# Reshaping a minibinder against RuvC

The only tryptophan in this target sat on a β-strand at the binding site, near a second strand and a helix bearing both hydrophobic and charged side chains. The target was the Holliday junction resolvase RuvC, from candidate phyla bacteria, and the binder was a 68-residue miniprotein.

Target sequence: MITLGIDPGTAQMGWGIVERKEVAGKKPKVLYVSHGMITTPSTDPLSKRLVVIRDGVADLVSANGVDEIVIERVVFNVNKKSAISVAQAYGVVMLLAGERDLPVYEYNALEAKLHLTGHGRAEKKDVQSSLKTLFKMEKHPTPVHAADALAIALCHIAKTSNLNS

Starting binder: MYEYEIVFLVKSRFGSFIYEHSFQSPDADPDDVAAKAARRFLRGLREFYPDVEYEVELKSFKRSRAAR

Structure prediction before any mutation:
């Protein structure tokens, strides 16, 4: 099962892809596939930037045989000026998923950080450091948005594969 | 295992975007890896939107060893 994680944004959208392999009688094996970014020029009209974001996400889905999308939940805050832009990118991903009959799951960034650290409530763990160790990377996965997208995907897999509490 | 970083500039009638792609491969031949990545990327773009002309430019390609 191929899981695409998304950290939505119009200027920079982070993405991460992992594979879940079922293991009889055990927790599934999670394999790193890839991660990266879709970046659009801020000087282009928003409507055109949303089209090319769609194109980039569609390519990720097609090229990797994506089975499900996991996206960071948009948290609206009166003091967060970027929330509208994030919600617009989020909406493009949701529309694409709807057109392709892909299931979409949502988690907030705090849930992902708590899962990856292995603590019940860890608030300041280095997501990049945990991913480096887990996937045996030479360097922290960069950029930060791509690391966050990998973390969201892992959060979903852990919650849907771990039936005990 | 090798770590690869590829950056494409993608253009169409709608605009442009930068596509950054990091992954691991046991393939030690960087030319083979780059060619396969480009073919896979182009096929993916055309699968969903076959009537759109895409121009894809390789902007960067890097290889390093992954941790063992």
């Amino acid at each position: 099962m191929i899981t695409l994680g998304i950290d939505p944004g119009t200027a920079q959208m982070g993405w991460g892809i992992v594979e879940r392999k079922e293991v009889a009688g055990k927790k599934p094996k999670v394999l790193y596939v890839s991660h990266g970014m879709i970046t659009t020029p801020s000087t282009d009209p928003l409507s055109k930037r949303l089209v090319v974001i769609r194109d980039g996400v569609a390519d990720l889905v097609s090229a990797n045989g994506v089975d499900e999308i996991v996206i960071e939940r948009v948290v609206f805050n009166v003091n967060k000026k970027s929330a509208i832009s994030v919600a617009q990118a989020y909406g493009v991903v949701m529309l694409l998923a709807g057109e392709r009959d892909l299931p979409v799951y949502e988690y907030n960034a705090l849930e992902a950080k708590l899962h990856l650290t292995g603590h019940g409530r860890a608030e300041k763990k280095d997501v990049q450091s945990s991913l480096k160790t887990l996937f045996k990377m030479e360097k922290h996965p960069t950029p930060v948005h791509a690391a966050d997208a990998l973390a969201i995907a892992l959060c979903h897999i852990a919650k849907t594969s771990n039936l005990n509490s | 295992m090798y770590e690869y970083e590829i950056v494409f500039l993608v253009k169409s009638r709608f605009g442009s975007f930068i596509y950054e792609h990091s992954f691991q491969s046991p393939d030690a031949d960087p030319d083979d890896v780059a060619a396969k990545a480009a073919r896979r990327f182009l096929r993916g773009l055309r699968e969903f939107y076959p009537d759109v002309e895409y121009e894809v430019e390789l902007k960067s390609f890097k290889r390093s060893r992954a941790a063992r």

Nothing was measured: all structures and outcomes came from computational prediction. Each mutant was built on the best design so far, called the parent. Residues belong to the binder unless marked as RuvC's.

## p.Phe48Trp and p.Tyr49Phe

This pair was predicted to weaken binding. Trp48 kept the helix's packing and added a hydrogen bond to the backbone of RuvC Ala58, but Phe49, in the following loop, lost the bond to RuvC Arg54. The missing hydroxyl may have outweighed the gain.

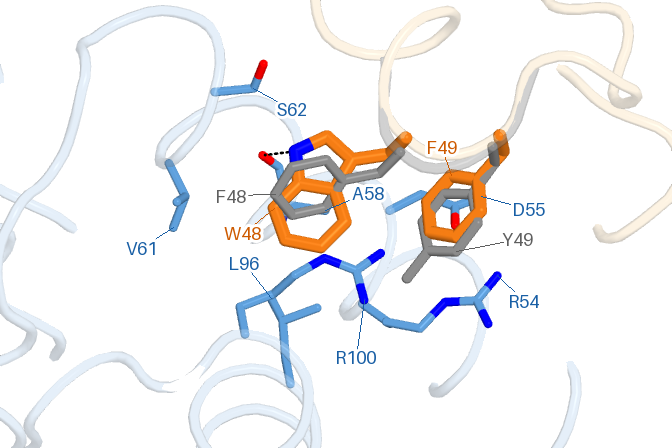
p.Phe48Trp and p.Tyr49Phe near RuvC Arg54 and Ala58, with old side chains gray, new ones orange and target residues blue. Each close-up shows one of several predicted models, with close polar atoms joined by dashes; the description keeps to bonds found in a majority of the models.

## p.Gly44Ala and p.Tyr49Phe

Predicted binding weakened sharply, and the binder could not be placed reliably. Helical Gly44 had only grazed RuvC Asp59, Ser62 and Ala63. The Tyr49 hydroxyl was again missing, but the contacts did not explain so large a drop.

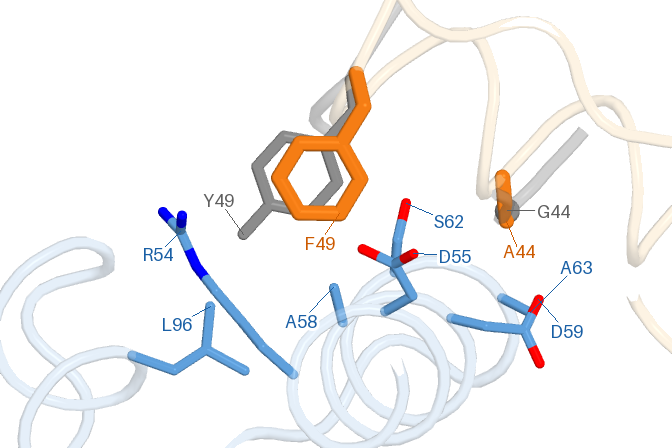
p.Gly44Ala and p.Tyr49Phe with RuvC Arg54, Asp59 and Ser62.

## p.Phe14Arg, p.Phe17Tyr and p.Tyr19Leu

These replacements were predicted to strengthen binding, and all three entered the parent. Loop residue Arg14 still lay against RuvC Val51 and gained a salt bridge to RuvC Asp55, despite the nearby positive charge of RuvC Arg54.

On the second strand, Tyr17 kept the old ring's contacts. The smaller Leu19 held RuvC Trp15 but gave up RuvC Leu60, which Phe41 now reached. The salt bridge plausibly helped, though it was not tested alone.

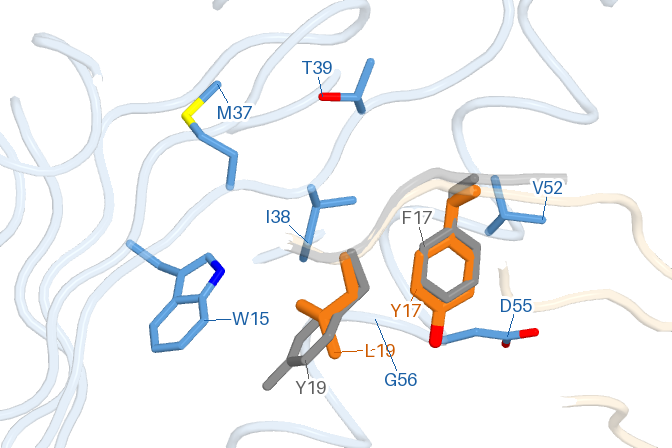
p.Phe17Tyr and p.Tyr19Leu with RuvC Trp15, Ile38 and Val52.

## p.Glu20Gln and p.Ala67Met

Modelled binding was essentially unchanged, so the parent stayed. Gln20 stopped packing against RuvC Met37 but kept their backbone hydrogen bond, probably the more important contact. Met67, in the tail, found no stable partner.

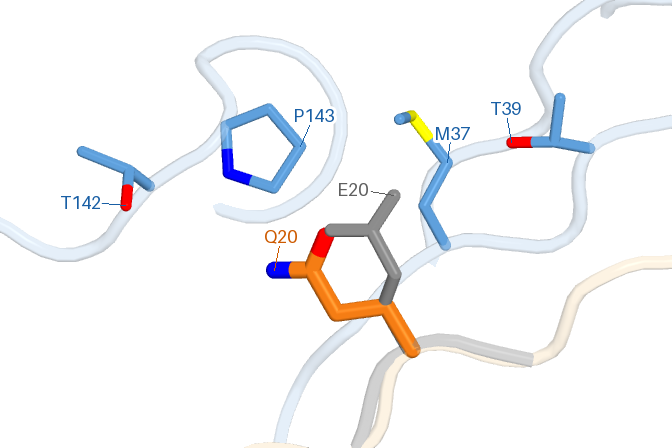
p.Glu20Gln beside RuvC Met37 and Thr39.

## p.His21Met and p.Phe41Ala

This mutant was predicted to strengthen binding and became the parent. Met21 lay against RuvC Trp15 as histidine had, and its flexible, nonpolar chain may have fitted the indole better. Ala41 surrendered the helix's contacts with RuvC Leu60 and Ala63 at that position, suggesting the ring was dispensable.

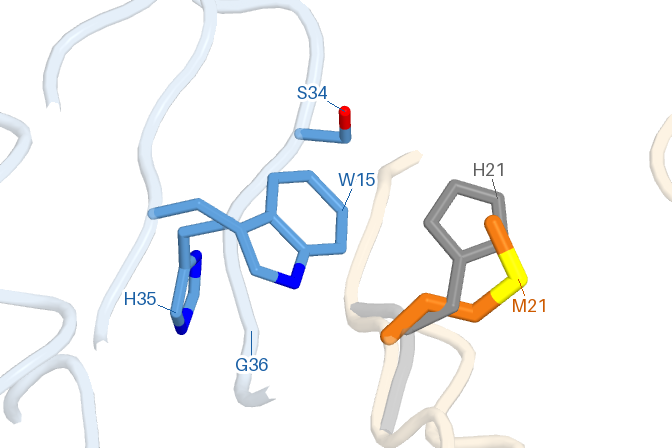
p.His21Met beside RuvC Trp15.

## p.Ile18Thr, p.Phe48Trp and p.Ser64Arg

The trio left predicted binding about level. Thr18 preserved the backbone pairing with RuvC Thr39, and Trp48 added a hydrogen bond to RuvC Ser62. On the third strand, Arg64 traded a bond to RuvC Glu138 for contact with RuvC Lys139, which lost its salt bridge to binder Glu5. Gains and losses may have cancelled.

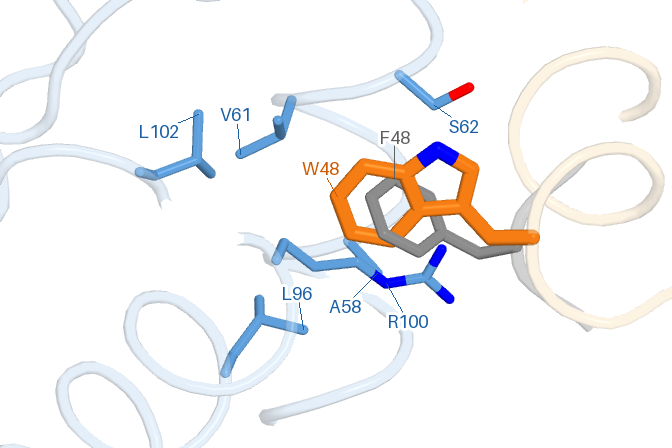
p.Phe48Trp among RuvC Val61, Ser62 and Leu96.

## p.Phe48Trp and p.Arg65Pro

No real shift in binding was predicted. Trp48 covered the same residues as phenylalanine, bonding to RuvC Ser62 instead of RuvC Arg100. Pro65 lost a backbone hydrogen bond to RuvC Glu138, with no evident net cost.

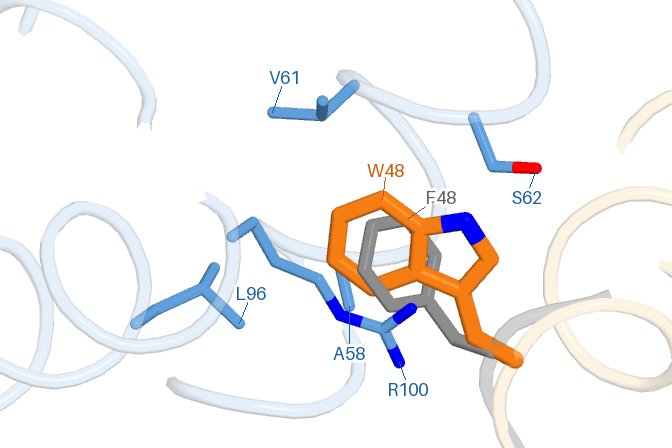
p.Phe48Trp with RuvC Ala58, Ser62 and Arg100.

## p.Arg65Pro and p.Ala67Ser

Computed binding again held steady. The backbone bond from position 65 to RuvC Glu138 disappeared, as did the packing of position 67 against RuvC Met37. The binder's C-terminal end apparently contributed little.

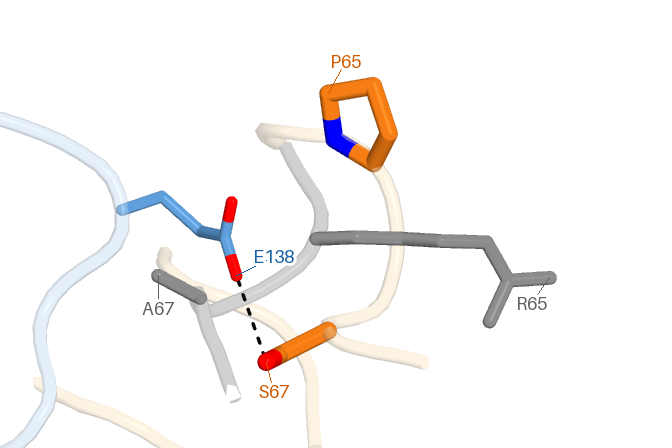
p.Arg65Pro and p.Ala67Ser near RuvC Glu138, with the old binder laid onto the new pose.

## p.Glu20Leu and p.Gln24Met

These strand replacements were predicted to neither strengthen nor weaken binding. Leu20 kept its backbone pairing and reached RuvC Gly36 and Pro143, while Met24 stayed against RuvC Tyr32. Loss of the Glu5 salt bridge may have offset any benefit.

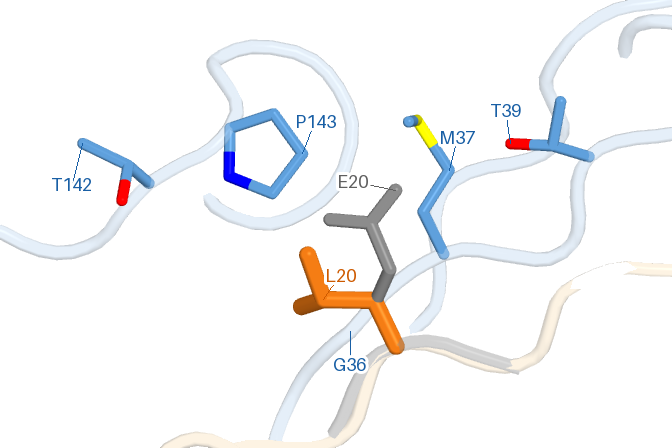
p.Glu20Leu with RuvC Gly36, Met37 and Pro143.

## p.Tyr17Asp and p.Ala67Tyr

The combination was predicted to weaken binding severely, leaving no dependable pose. Tyr17 had covered RuvC Ile38, Val52, Asp55 and Gly56. Aspartate would put a charge on this largely nonpolar patch, beside another acid. That seemed likelier to matter than the tail replacement.

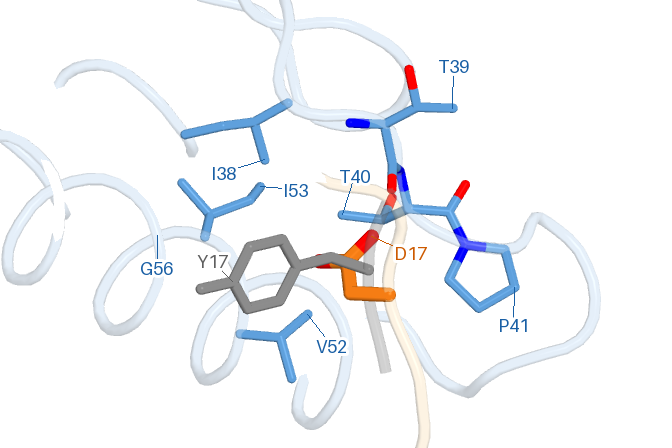
p.Tyr17Asp, laid onto the parent's pose, near RuvC Ile38 and Val52.

## p.Tyr17Glu, p.Glu47Ile and p.Ala67Gly

Much weaker binding was predicted here too, and no trustworthy complex emerged. A longer acid at position 17 presumably suited the patch no better. However, Ile47 also removed the side chain that had hydrogen-bonded to RuvC Ser62, so the blame could be shared.

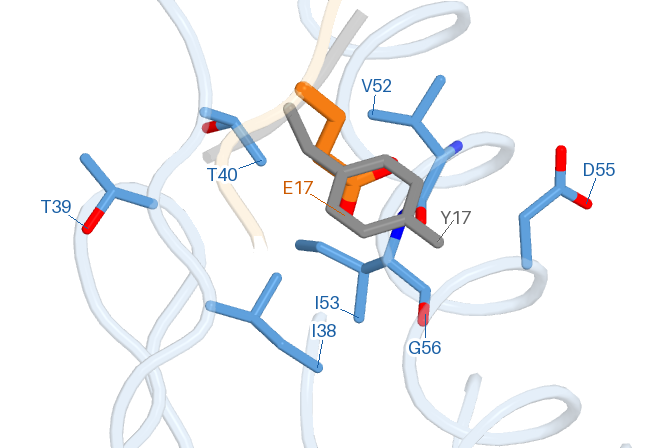
p.Tyr17Glu, laid onto the parent's pose, near RuvC Val52 and Asp55.

## p.Gln24Tyr, p.Gly44Ala and p.Leu45His

Together these weakened predicted binding. Tyr24 gained a hydrogen bond to the backbone of RuvC Glu138, while binder Glu3 lost its hold there. In the helix, Ala44 and His45 both met RuvC Asp59, but leucine's contact with RuvC Asp55 vanished. The new contacts may have been poor substitutes.

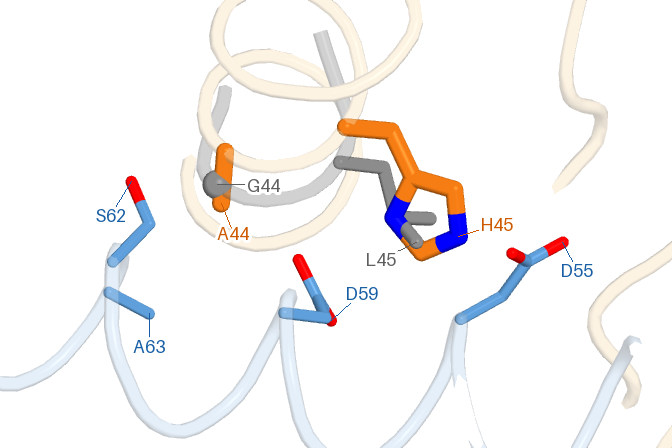
p.Gly44Ala and p.Leu45His with RuvC Asp55 and Asp59.

## p.Tyr17Phe and p.Arg40Glu

The model predicted weaker binding. Phe17 retained all of tyrosine's packing partners, whereas helical Glu40 lost arginine's hydrogen bond to the backbone of RuvC Ala63 and brought an acid near RuvC Asp59. That pointed toward position 40, without isolating it.

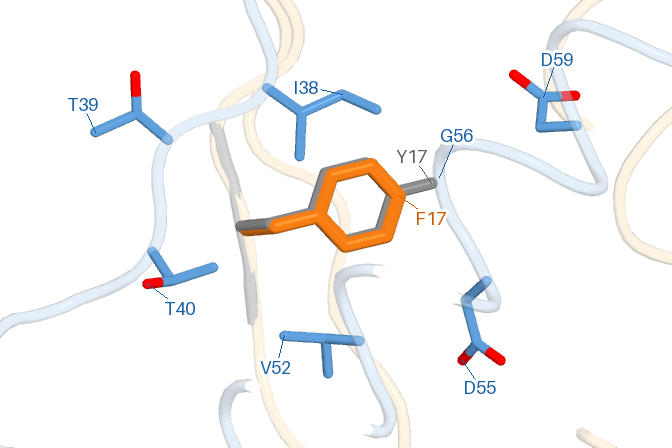
p.Tyr17Phe with RuvC Ile38, Val52 and Gly56.

## p.Gln24Ile and p.Gly44Ala

Predicted binding stayed about the same. Ile24 still rested on RuvC Tyr32, and Ala44 settled against RuvC Asp59, Ser62 and Ala63. A methyl group evidently fitted in this parent, arguing against simple crowding as the cause of the earlier Ala44 losses.

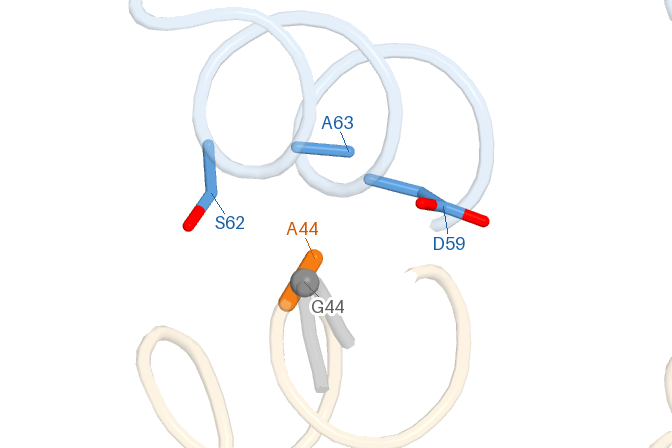
p.Gly44Ala facing RuvC Asp59, Ser62 and Ala63.

## p.Glu5Asp, p.Phe23Tyr and p.Arg40Ala

This set was predicted to weaken binding greatly. On the strands, Asp5 kept the salt bridge to RuvC Lys139 and Tyr23 still touched RuvC Ser34. Ala40 lost the bond to RuvC Ala63, again implicating the arginine, although that alone did not explain the size of the drop.

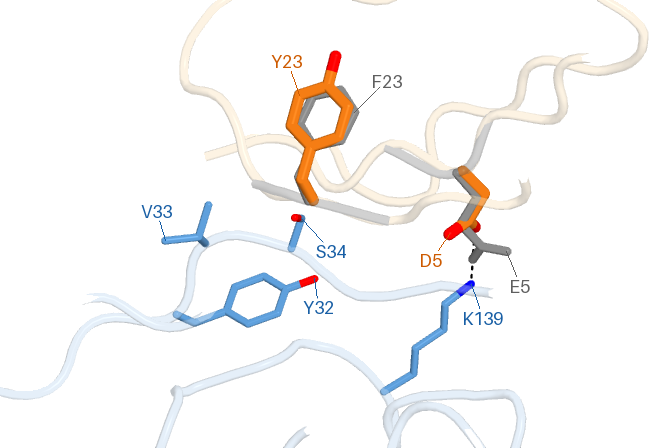
p.Glu5Asp and p.Phe23Tyr with RuvC Lys139 and Ser34.

## p.Glu20Asp and p.Leu45Gln

Binding was expected to weaken. Asp20 preserved glutamate's contacts. Gln45 hydrogen-bonded to the backbone of RuvC Asp55, but Phe48 lost contact with RuvC Val61 and Ser62. A polar residue at position 45 may have unsettled the helix's fit, and aspartate is also a poor strand former.

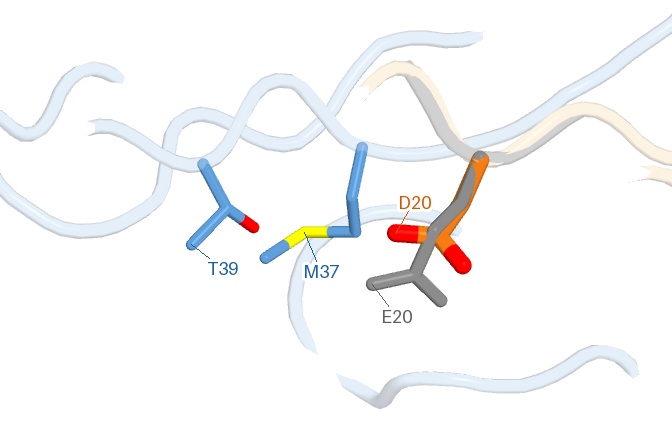
p.Glu20Asp beside RuvC Met37 and Thr39.

## p.Ser22Tyr and p.Gln24Val

The pair made little difference to predicted binding. Tyr22 kept its backbone pairing with RuvC His35 and reached RuvC Thr142 and Pro143, while Val24 stayed on RuvC Tyr32. First-strand Glu3 and Glu5 lost contacts, possibly cancelling the gain.

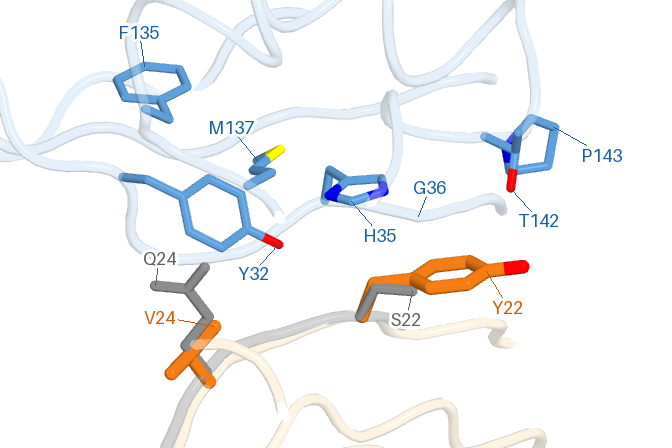
p.Ser22Tyr and p.Gln24Val with RuvC Tyr32, His35 and Pro143.

## p.Arg14Asp, p.Glu20Lys and p.Arg40Met

These replacements were predicted to weaken binding. Asp14 found a salt bridge with RuvC Lys48 but faced RuvC Asp55 with a like charge. Lys20 kept only its backbone pairing, and Met40 touched RuvC Ala63 without hydrogen bonding. Losing either arginine could have mattered.

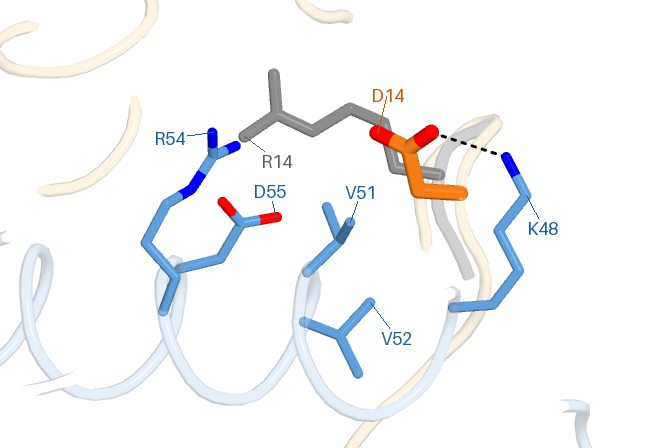
p.Arg14Asp with RuvC Lys48, Val51 and Asp55.

## The resulting design

The best design carried p.Phe14Arg, p.Phe17Tyr, p.Tyr19Leu, p.His21Met and p.Phe41Ala. Together they were predicted to strengthen binding greatly over the start, with a confidently modelled interface.

Final binder: MYEYEIVFLVKSRRGSYILEMSFQSPDADPDDVAAKAARRALRGLREFYPDVEYEVELKSFKRSRAAR

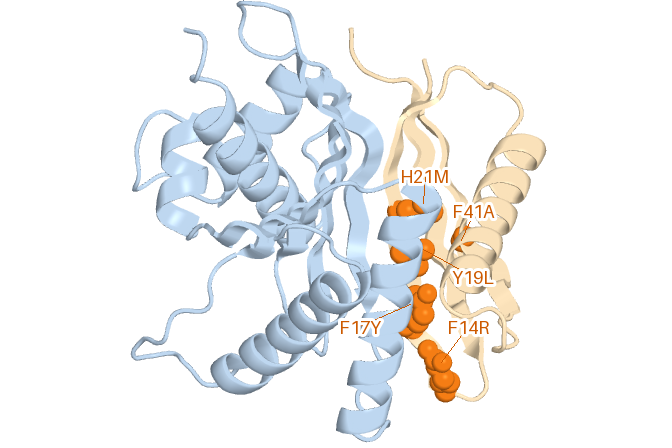
The final complex, with RuvC pale blue, the binder pale orange and the replaced side chains as orange spheres.

## What RuvC wanted from a binder

The predictions favored a strand pairing with RuvC Thr39, Met37 and His35 through the backbone of binder positions 18, 20 and 22, where several side chains were tolerated. Alongside, they favored an aromatic ring at 17 over RuvC Ile38 and Val52, and nonpolar Leu19 and Met21 against RuvC Trp15.

Along the target's helix, the preferred set was Arg14 near RuvC Asp55, Arg40 bonding to RuvC Ala63, hydrophobic Leu45 and Phe48, and Tyr49 bonding to RuvC Arg54. Alanine sufficed at 41. Enlarging Phe48 or varying position 24 or the tail brought no predicted gain.

Because replacements always came in groups, individual preferences remained inferences. The predictions argued most clearly against an acid at 17, and also against replacing Arg40, making position 45 polar or removing the Tyr49 hydroxyl.